# Designing an antibody against a helix-turn-helix protein

The target, a helix-turn-helix domain-containing protein from Streptosporangiales: MKAGLSLAEIQRLPAVVDLVTAGQALGLGRTKTYALARTGDFPCRLIRVGKSYLVPTAELLSLLGLPPAGAPREPCDRPDTSAGPAAKE

The starting antibody Fv: VH: QVQLVQSGPEVKKPGASVKVSCKASGYTFTDFYISWVRQAPGQGLEWLGWIDTDSGETNYAQKFQGRVTMTTDTSTSTASMELRSLRSDDTAVYYCARFLLLPVRGLPRPIATWINPWGQGTLVTVSS VL: DIQMTQSPVSLSASVGDRVTITCRASQSIGNLLNWYQQKPGRAPKLLIYYATNLATGGPSRFSGRGSETEFSLTISSLQPEDFATYYCQQLYNSPFTFGQGTKLEIK

Folding the sequences together gives this model.
């Protein structure tokens, strides 16, 4: 229930993230995140790589109702290089 | 394994109250909400409300506001639902079900995830 | 409240048939829709979550599609154990309402 990643931070995540980062995106603490993963109750698909779990960021965005990372820009809109929106925050 | 086990069937007269209990095991009780759902004989599923097992905060469907009270006992990992002023149309199987509610920062409302497992159901019969 | 409307209300089909059940929401709910299977005398069982994801251990013949207001559940080749009642439920906003159900019977 406590503070986690903001929506802006979630939309800037890399294509895959580790389990703890995925938990933060969903408003979960570290302990709750591991407990959910252990019982098979984590709300997103987990990909096992070696000893670690990875979560596709696309799955996090889908669960949250957010557009996919790198969604197409508005057709008529070009980024203003002097005010780059990604530089905010 | 994750389980929700409910109390046994009840027979009540109109005007009485009933309390159905739901004991959780196999997971950390305060990590999930408990929702209550009922199903009248031959009918569909009707949502009654949820309780945050950590804070005790509740959310009741408007239809049941004023007649339903949901509580938890974290020392026994047990959720309970009390329905008062029973009527014959309250005859139903009452289910508890676990769900995860994600309070994501910046969203206008929490995101409910899947709802599982469900308890086995408790038949409450209200007859005169 | 968000109203969920299922169709058909009941359906007769033979083993091996392809069956599709639909669910319509009274407003956009994104992908926040679950499907449940319920056999007589049993609690509902989660089958599909978030419109398209098969619950762990669910048979691969079940699939879900849709978003926003229109959703469907498809069984690609009906088996004897699939005769049950199916419910959709929206998880977008409380109260988390259910569709009225679709009863699937053997022809």
């Amino acid at each position: 229930m406590k503070a986690g990643l903001s929506l802006a931070e979630i939309q800037r995540l890399p294509a895959v993230v580790d389990l703890v980062t995925a938990g933060q995106a969903l408003g979960l603490g570290r302990t709750k995140t591991y407990a959910l993963a252990r019982t098979g109750d984590f709300p997103c698909r987990l990909i096992r790589v070696g000893k670690s779990y990875l979560v596709p960021t696309a799955e996090l965005l889908s669960l949250l109702g957010l557009p996919p990372a790198g969604a197409p820009r508005e057709p008529c809109d070009r980024p203003d290089t002097s005010a780059g929106p990604a530089a905010k925050e | 394994q994750v389980q929700l086990v409910q109390s046994g069937p009840e027979v009540k007269k109109p005007g009485a109250s009933v309390k159905v209990s739901c004991k959780a095991s196999g997971y950390t009780f305060t990590d999930f909400y408990i929702s209550w759902v009922r199903q009248a004989p031959g009918q569909g599923l009707e949502w009654l409300g949820w309780i945050d097992t950590d804070s005790g905060e509740t959310n009741y469907a408007q239809k049941f506001q004023g007649r339903v009270t949901m509580t938890t006992d974290t020392s026994t990992s047990t959720a309970s639902m009390e329905l008062r002023s029973l009527r014959s149309d309250d005859t139903a199987v009452y289910y508890c079900a676990r769900f995860l509610l994600l309070p994501v920062r910046g969203l206008p409302r929490p995101i409910a995830t899947w709802i599982n497992p469900w308890g086995q159901g408790t038949l409450v019969t209200v007859s005169s | 409240d968000i109203q969920m409307t299922q169709s058909p209300v009941s359906l007769s089909a033979s083993v091996g048939d392809r069956v599709t059940i639909t669910c319509r929401a009274s407003q956009s709910i994104g992908n926040l829709l679950n499907w449940y299977q319920q056999k007589p005398g049993r609690a509902p069982k989660l089958l599909i979550y978030y419109a398209t994801n098969l619950a762990t251990g669910g048979p691969s013949r079940f699939s879900g599609r849709g978003s926003e207001t229109e959703f469907s559940l498809t069984i690609s080749s009906l088996q004897p154990e699939d005769f049950a009642t199916y419910y959709c439920q929206q998880l977008y906003n409380s109260p988390f309402t259910f569709g009225q159900g679709t009863k699937l019977e053997i022809k």

The site combines helical leucines, including L26, L36 and L63, with loop residues G4–S6 and D41–P43. Antibody residues carry H: (heavy) or L: (light) and are numbered sequentially along each chain; unprefixed residues belong to the target. Each candidate is compared with the baseline, the best design so far. All structures and outcomes here are model predictions, untested by experiment.

## CDR-H1 and the helix bearing L36

Q: What does H:F32N do to the predicted strength of the complex?

A: It weakens it. The phenylalanine ring rests against L36 and D41, whereas asparagine yields no reliable pose. A small polar side chain probably covers the leucine poorly.

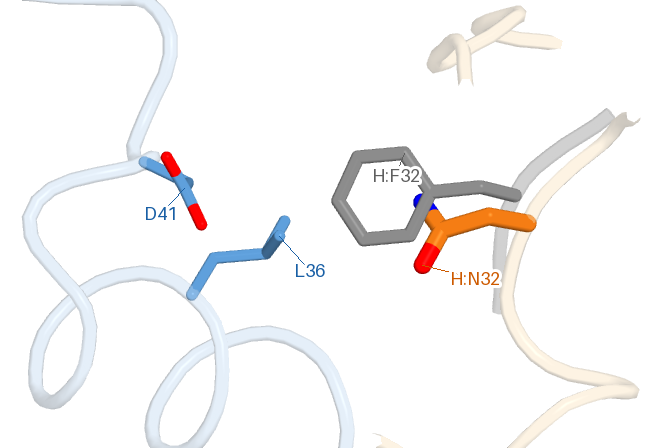
H:F32N beside L36 and D41, with the old side chain gray, the new one orange and target residues blue. Here and below, any dashes link polar atoms that lie close in one sampled model; some don't hold up in repeat predictions, and the text doesn't count them.

Q: Is H:F32E + H:L102Y predicted to be a stronger or weaker binder?

A: Much weaker. H:F32 originally contacts L36 and D41, and H:L102 contacts L26 and L28; the candidate cannot be placed confidently. Glutamate might repel D41, but either mutation could be responsible.

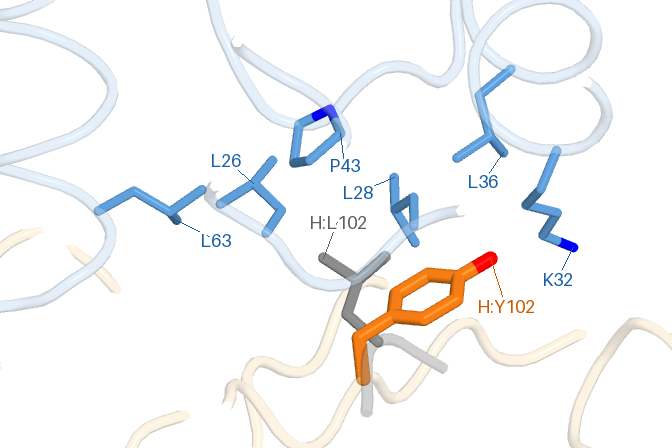
H:L102Y with L26, L28 and L36.

Q: Does H:D31G bind more tightly in the model?

A: No, predicted binding is essentially unchanged. The pose moves, the backbone hydrogen bond to K32 disappears, and glycine only grazes that lysine. This contact seems dispensable.

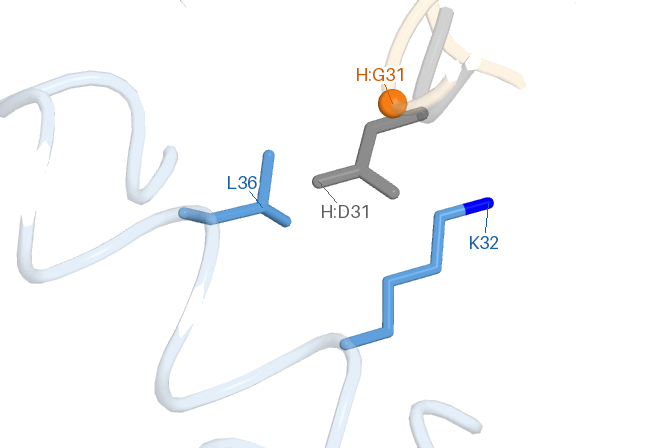
H:D31G near K32 and L36, with the old binder overlaid on the new pose.

## The base of CDR-H3 and neighbouring CDR-H1

Q: What does H:I115F do to the modelled complex?

A: It is predicted to strengthen it, and joins the baseline. Neither side chain holds a target contact, but H:I111 gains L63 while H:L100 loses P43. The effect may be indirect, through the loop's shape.

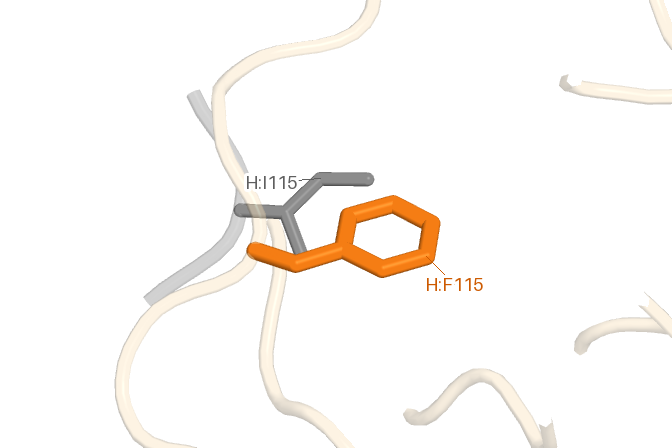
H:I115F, with no target residue close enough to draw.

Q: Which describes H:D31L + H:F32Y in the model: stronger or weaker?

A: Neither; predicted binding is equivalent, so the baseline stays. Leucine trades the K32 hydrogen bond for contact with L36, and tyrosine adds hydrogen bonds to T39 and D41. However, the pose shifts and H:T113 leaves P43, perhaps cancelling those gains.

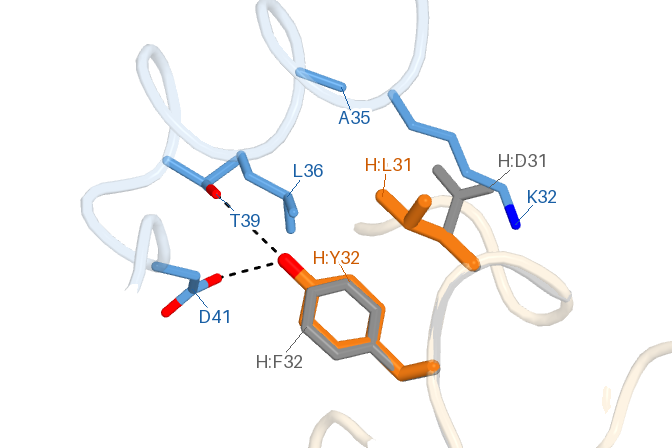
H:D31L + H:F32Y near K32, L36, T39 and D41, with the old binder overlaid on the new pose.

Q: Is H:W114P expected to bind more tightly?

A: No, predicted binding is weaker. Tryptophan lies against P43, while proline makes no lasting contact, and H:T113 also loses P43 as the binder moves. Both the missing ring and a constrained backbone could matter.

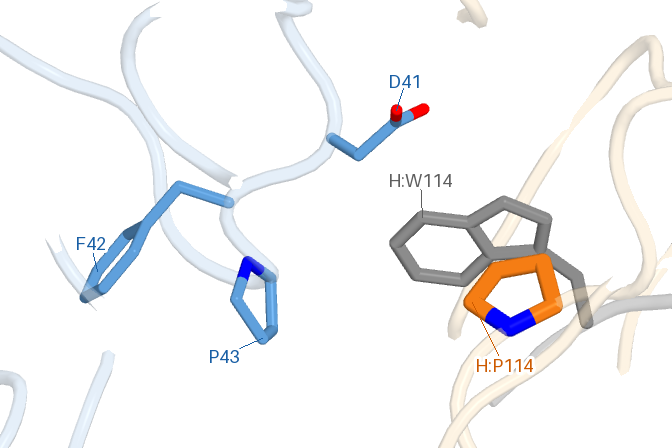
H:W114P beside D41, F42 and P43.

Q: What does H:F32Y alone do to predicted strength?

A: It increases it and is carried forward. The ring keeps L36 and D41, and its hydroxyl can now hydrogen-bond to D41, although H:L107 loses L7. This suggests that H:D31L offset tyrosine's benefit earlier.

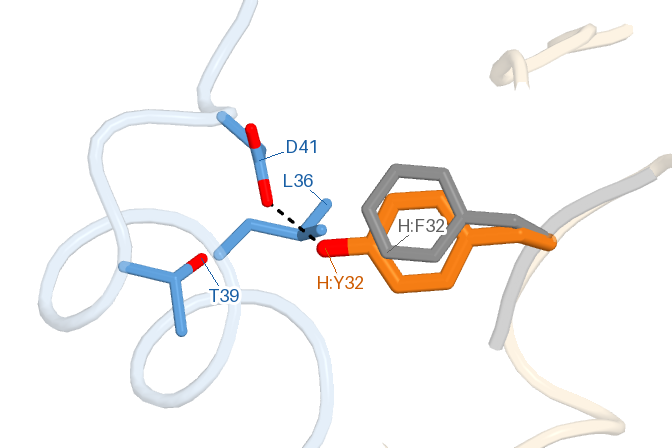
H:F32Y with L36, T39 and D41.

## CDR-H3 and the target's N-terminal region

Q: Is H:V104W modelled as a stronger or weaker binder?

A: Far weaker. Valine nestles against L26 and L64, but tryptophan keeps neither contact, the pose changes, and H:R105 loses S6. The indole is probably too bulky here.

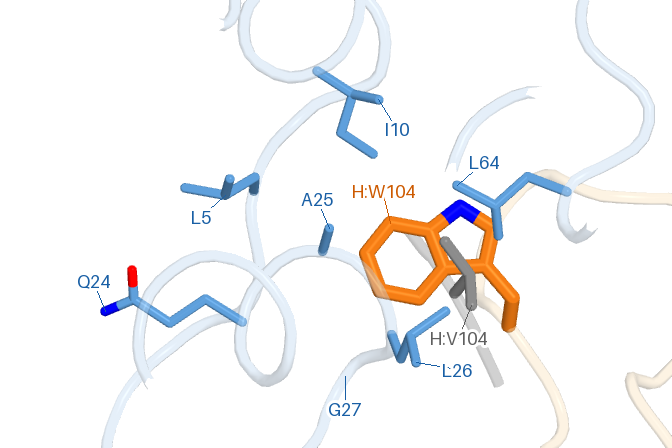
H:V104W among L5, I10, L26 and L64.

Q: Does H:V104A + H:R105Y tighten predicted binding?

A: No, it is predicted to be much weaker. Alanine loses L26 and L64. Tyrosine gives up arginine's hydrogen bond to the G4 backbone and its contacts with L5 and S6, settling by A3 and G27 in a shifted pose. Either loss could contribute.

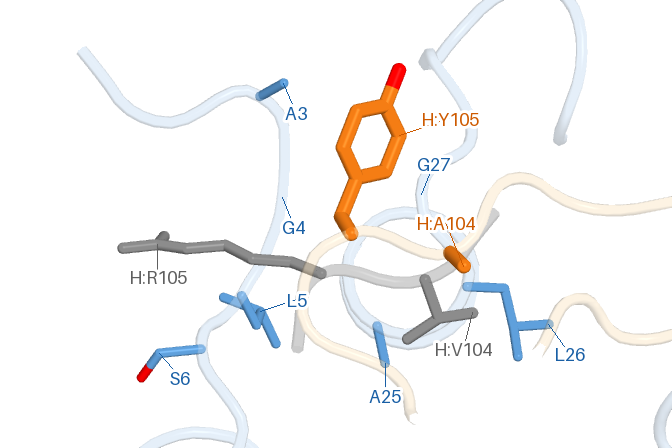
H:V104A + H:R105Y near A3–S6, L26 and G27.

Q: How does H:R98T + H:G106N affect computed strength?

A: It lowers it sharply. Threonine abandons the salt bridge to D41, asparagine presses on L7 where glycine only brushed it, and the binder shifts. The lost charge pair is a plausible cause, though replacing a flexible glycine may also hurt.

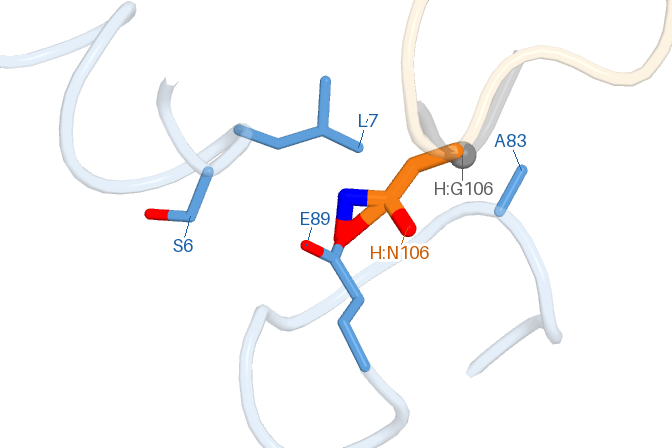
H:G106N near S6 and L7.

Q: Which is H:R105H predicted to be, stronger or weaker?

A: Weaker. Histidine contacts M1 and K2 instead of L5 and S6, and the G4 hydrogen bond is gone, though H:L107 gains L64. Arginine's reach and hydrogen-bond donors seem to suit this loop.

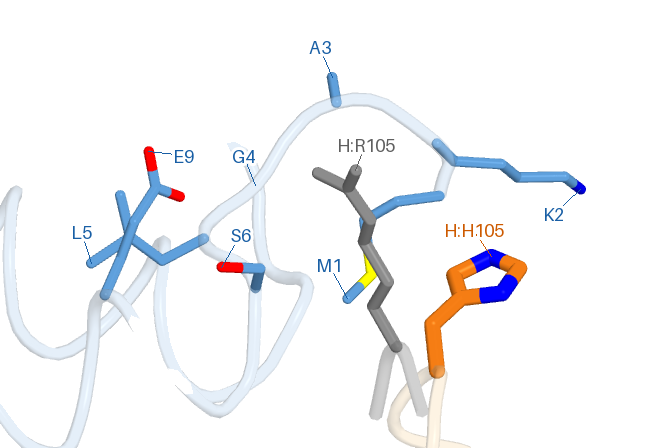
H:R105H beside target residues M1 through S6.

Q: Does H:Y32T + H:L107T bind more tightly in the model?

A: No, predicted binding is far weaker. H:T32 loses L36 and D41, hydrogen bond included, while position H:107 makes only glancing contact before and after. Losing the ring is the likelier cause, consistent with H:F32N.

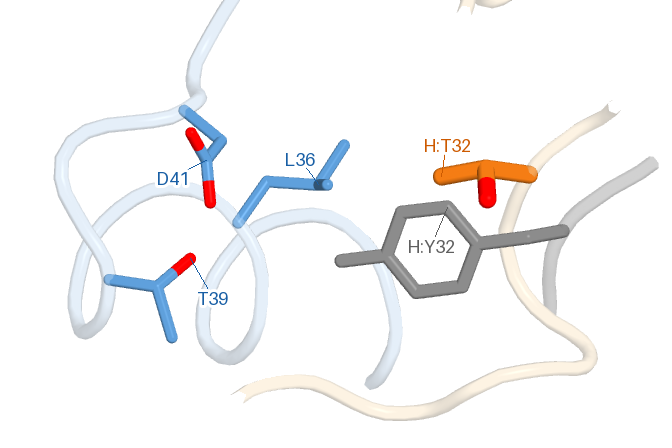
H:Y32T with L36, T39 and D41.

## The L63–L64 patch and surrounding contacts

Q: What does H:I111L + L:N31P do to the complex's predicted strength?

A: It strengthens it, and both mutations enter the baseline. Position H:111 moves from L63 and L64 to P43, while proline sits against S62 and L63 where asparagine only skimmed S62. H:L107 gains L64. Better nonpolar packing may outweigh H:R105's new proximity to the like-charged K2.

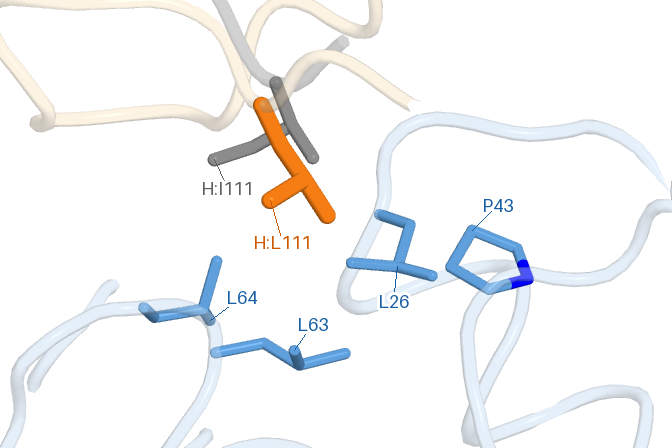
H:I111L among L26, P43, L63 and L64.

Q: Is H:V104A + H:P108L expected to be stronger or weaker?

A: Weaker. Leucine reaches L66, unlike proline, but alanine again loses L26 and L64. In the altered pose, H:R105 swaps its G4 hydrogen bond for the backbones of L5 and A25. Alanine may be too small, although it is never tested alone.

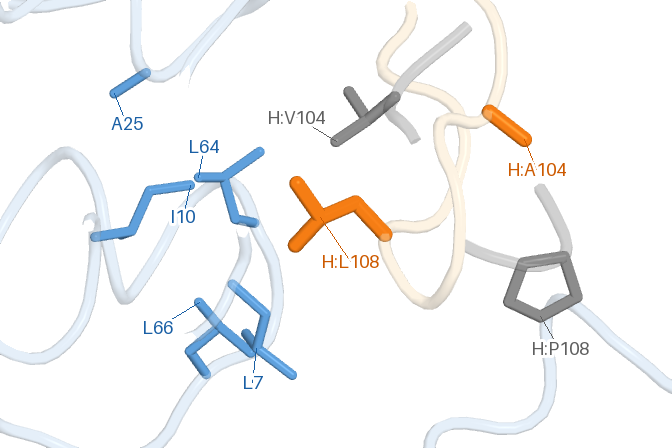
H:V104A + H:P108L near L7, L64 and L66, with the old binder overlaid on the new pose.

Q: Is H:D52N + H:V104I predicted to bind more tightly?

A: Yes, and both mutations are kept. Isoleucine retains L26 and L64, perhaps filling the space more fully, while H:R105 loses L5. H:52 in CDR-H2 has no persistent target contact either way, but removing its charge could contribute.

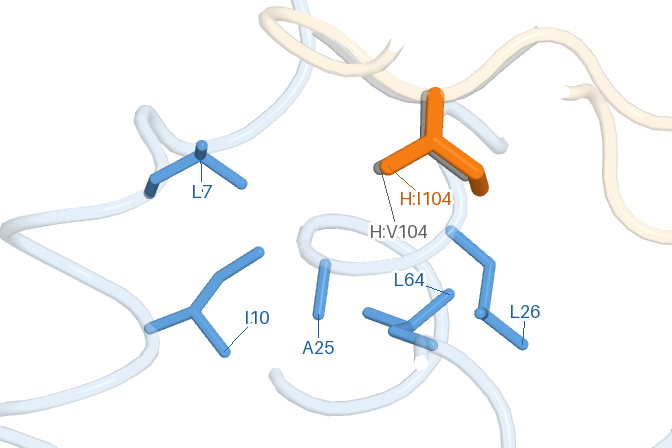
H:V104I among L7, I10, L26 and L64.

Q: What does H:L111I + L:P31T do to modelled strength?

A: It reduces it. Isoleucine keeps L63 but exchanges P43 for L64, and threonine only grazes S62 where proline covered S62 and L63. This largely undoes the earlier paired change, again without separating the two positions.

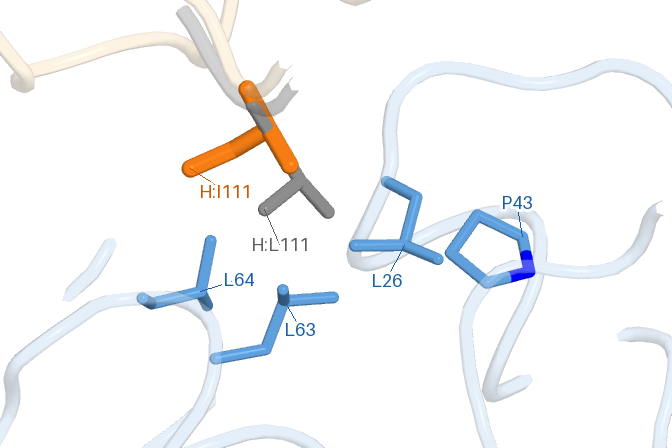
H:L111I with L26, P43, L63 and L64.

Q: Which describes H:Y32W + H:G106Y in the model: stronger or weaker?

A: Much weaker. Tryptophan still contacts L36 and D41 but loses the hydrogen bond. Tyrosine at H:106 leans on L7 and I10, the pose shifts, and H:L107 loses L7. Either larger ring might crowd the interface.

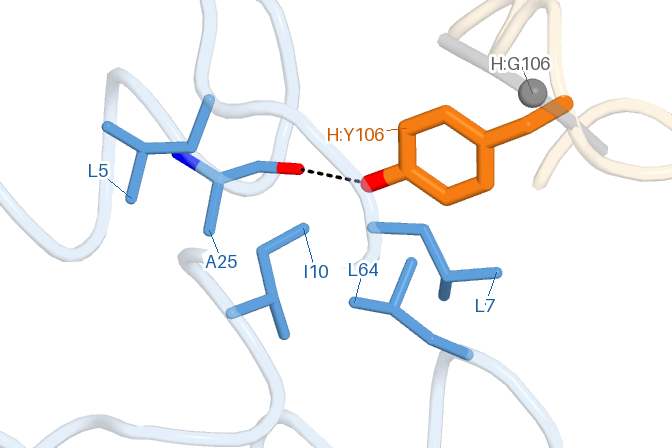
H:G106Y near L5, L7 and I10.

Q: Does L:P31F tighten the predicted binding?

A: No, it is predicted to weaken it greatly. Phenylalanine contacts S62 and L63 just as proline does, though L:Y50 loses P43. The contacts explain little of so large a drop; proline may help by shaping CDR-L1.

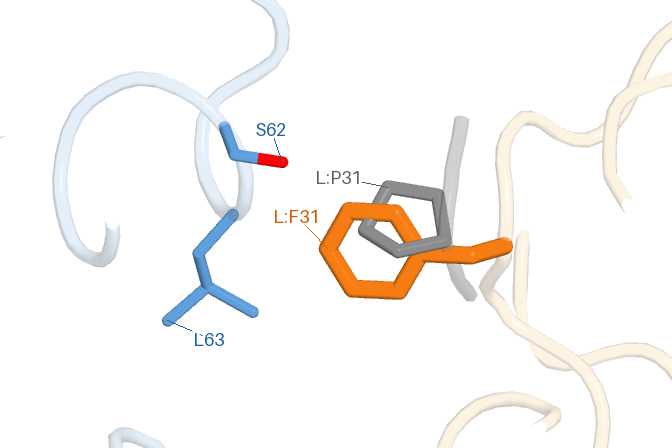
L:P31F beside S62 and L63.

## The whole interface

The best design carries H:F32Y + H:D52N + H:V104I + H:I111L + H:I115F + L:N31P. It is predicted to bind far better than the start, with a confidently modelled interface.

Its sequence: VH: QVQLVQSGPEVKKPGASVKVSCKASGYTFTDYYISWVRQAPGQGLEWLGWINTDSGETNYAQKFQGRVTMTTDTSTSTASMELRSLRSDDTAVYYCARFLLLPIRGLPRPLATWFNPWGQGTLVTVSS VL: DIQMTQSPVSLSASVGDRVTITCRASQSIGPLLNWYQQKPGRAPKLLIYYATNLATGGPSRFSGRGSETEFSLTISSLQPEDFATYYCQQLYNSPFTFGQGTKLEIK

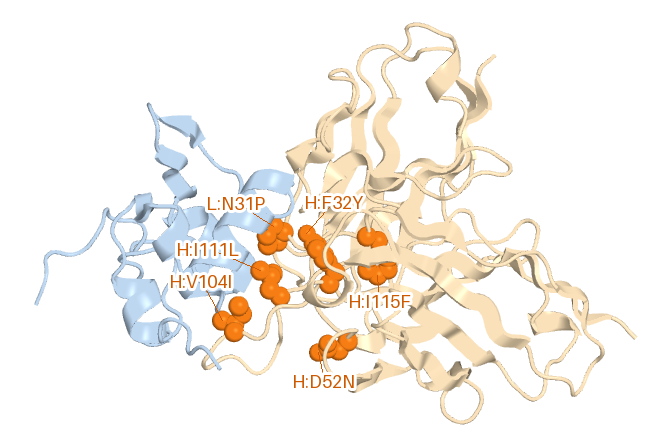
The final complex, with the target pale blue, the binder pale orange and side chains differing from the start as orange spheres.

The predictions favor nonpolar coverage of the target's leucines and P43, with a few well-placed polar partners. L36 and D41 suit tyrosine at H:32, alongside the salt bridge from H:R98. L26 and L64 suit a medium-sized branched side chain at H:104, and the G4 backbone suits arginine at H:105. Around P43, S62 and L63, the models favor H:W114 and the pairing of H:L111 with L:P31, while H:F115 appears to help indirectly.

They disfavor small polar residues at H:32, tryptophan at H:104, histidine at H:105, proline at H:114 and phenylalanine at L:31. Shrinking H:104, replacing H:R98 and enlarging H:G106 also look risky, though those mutations appear only in pairs.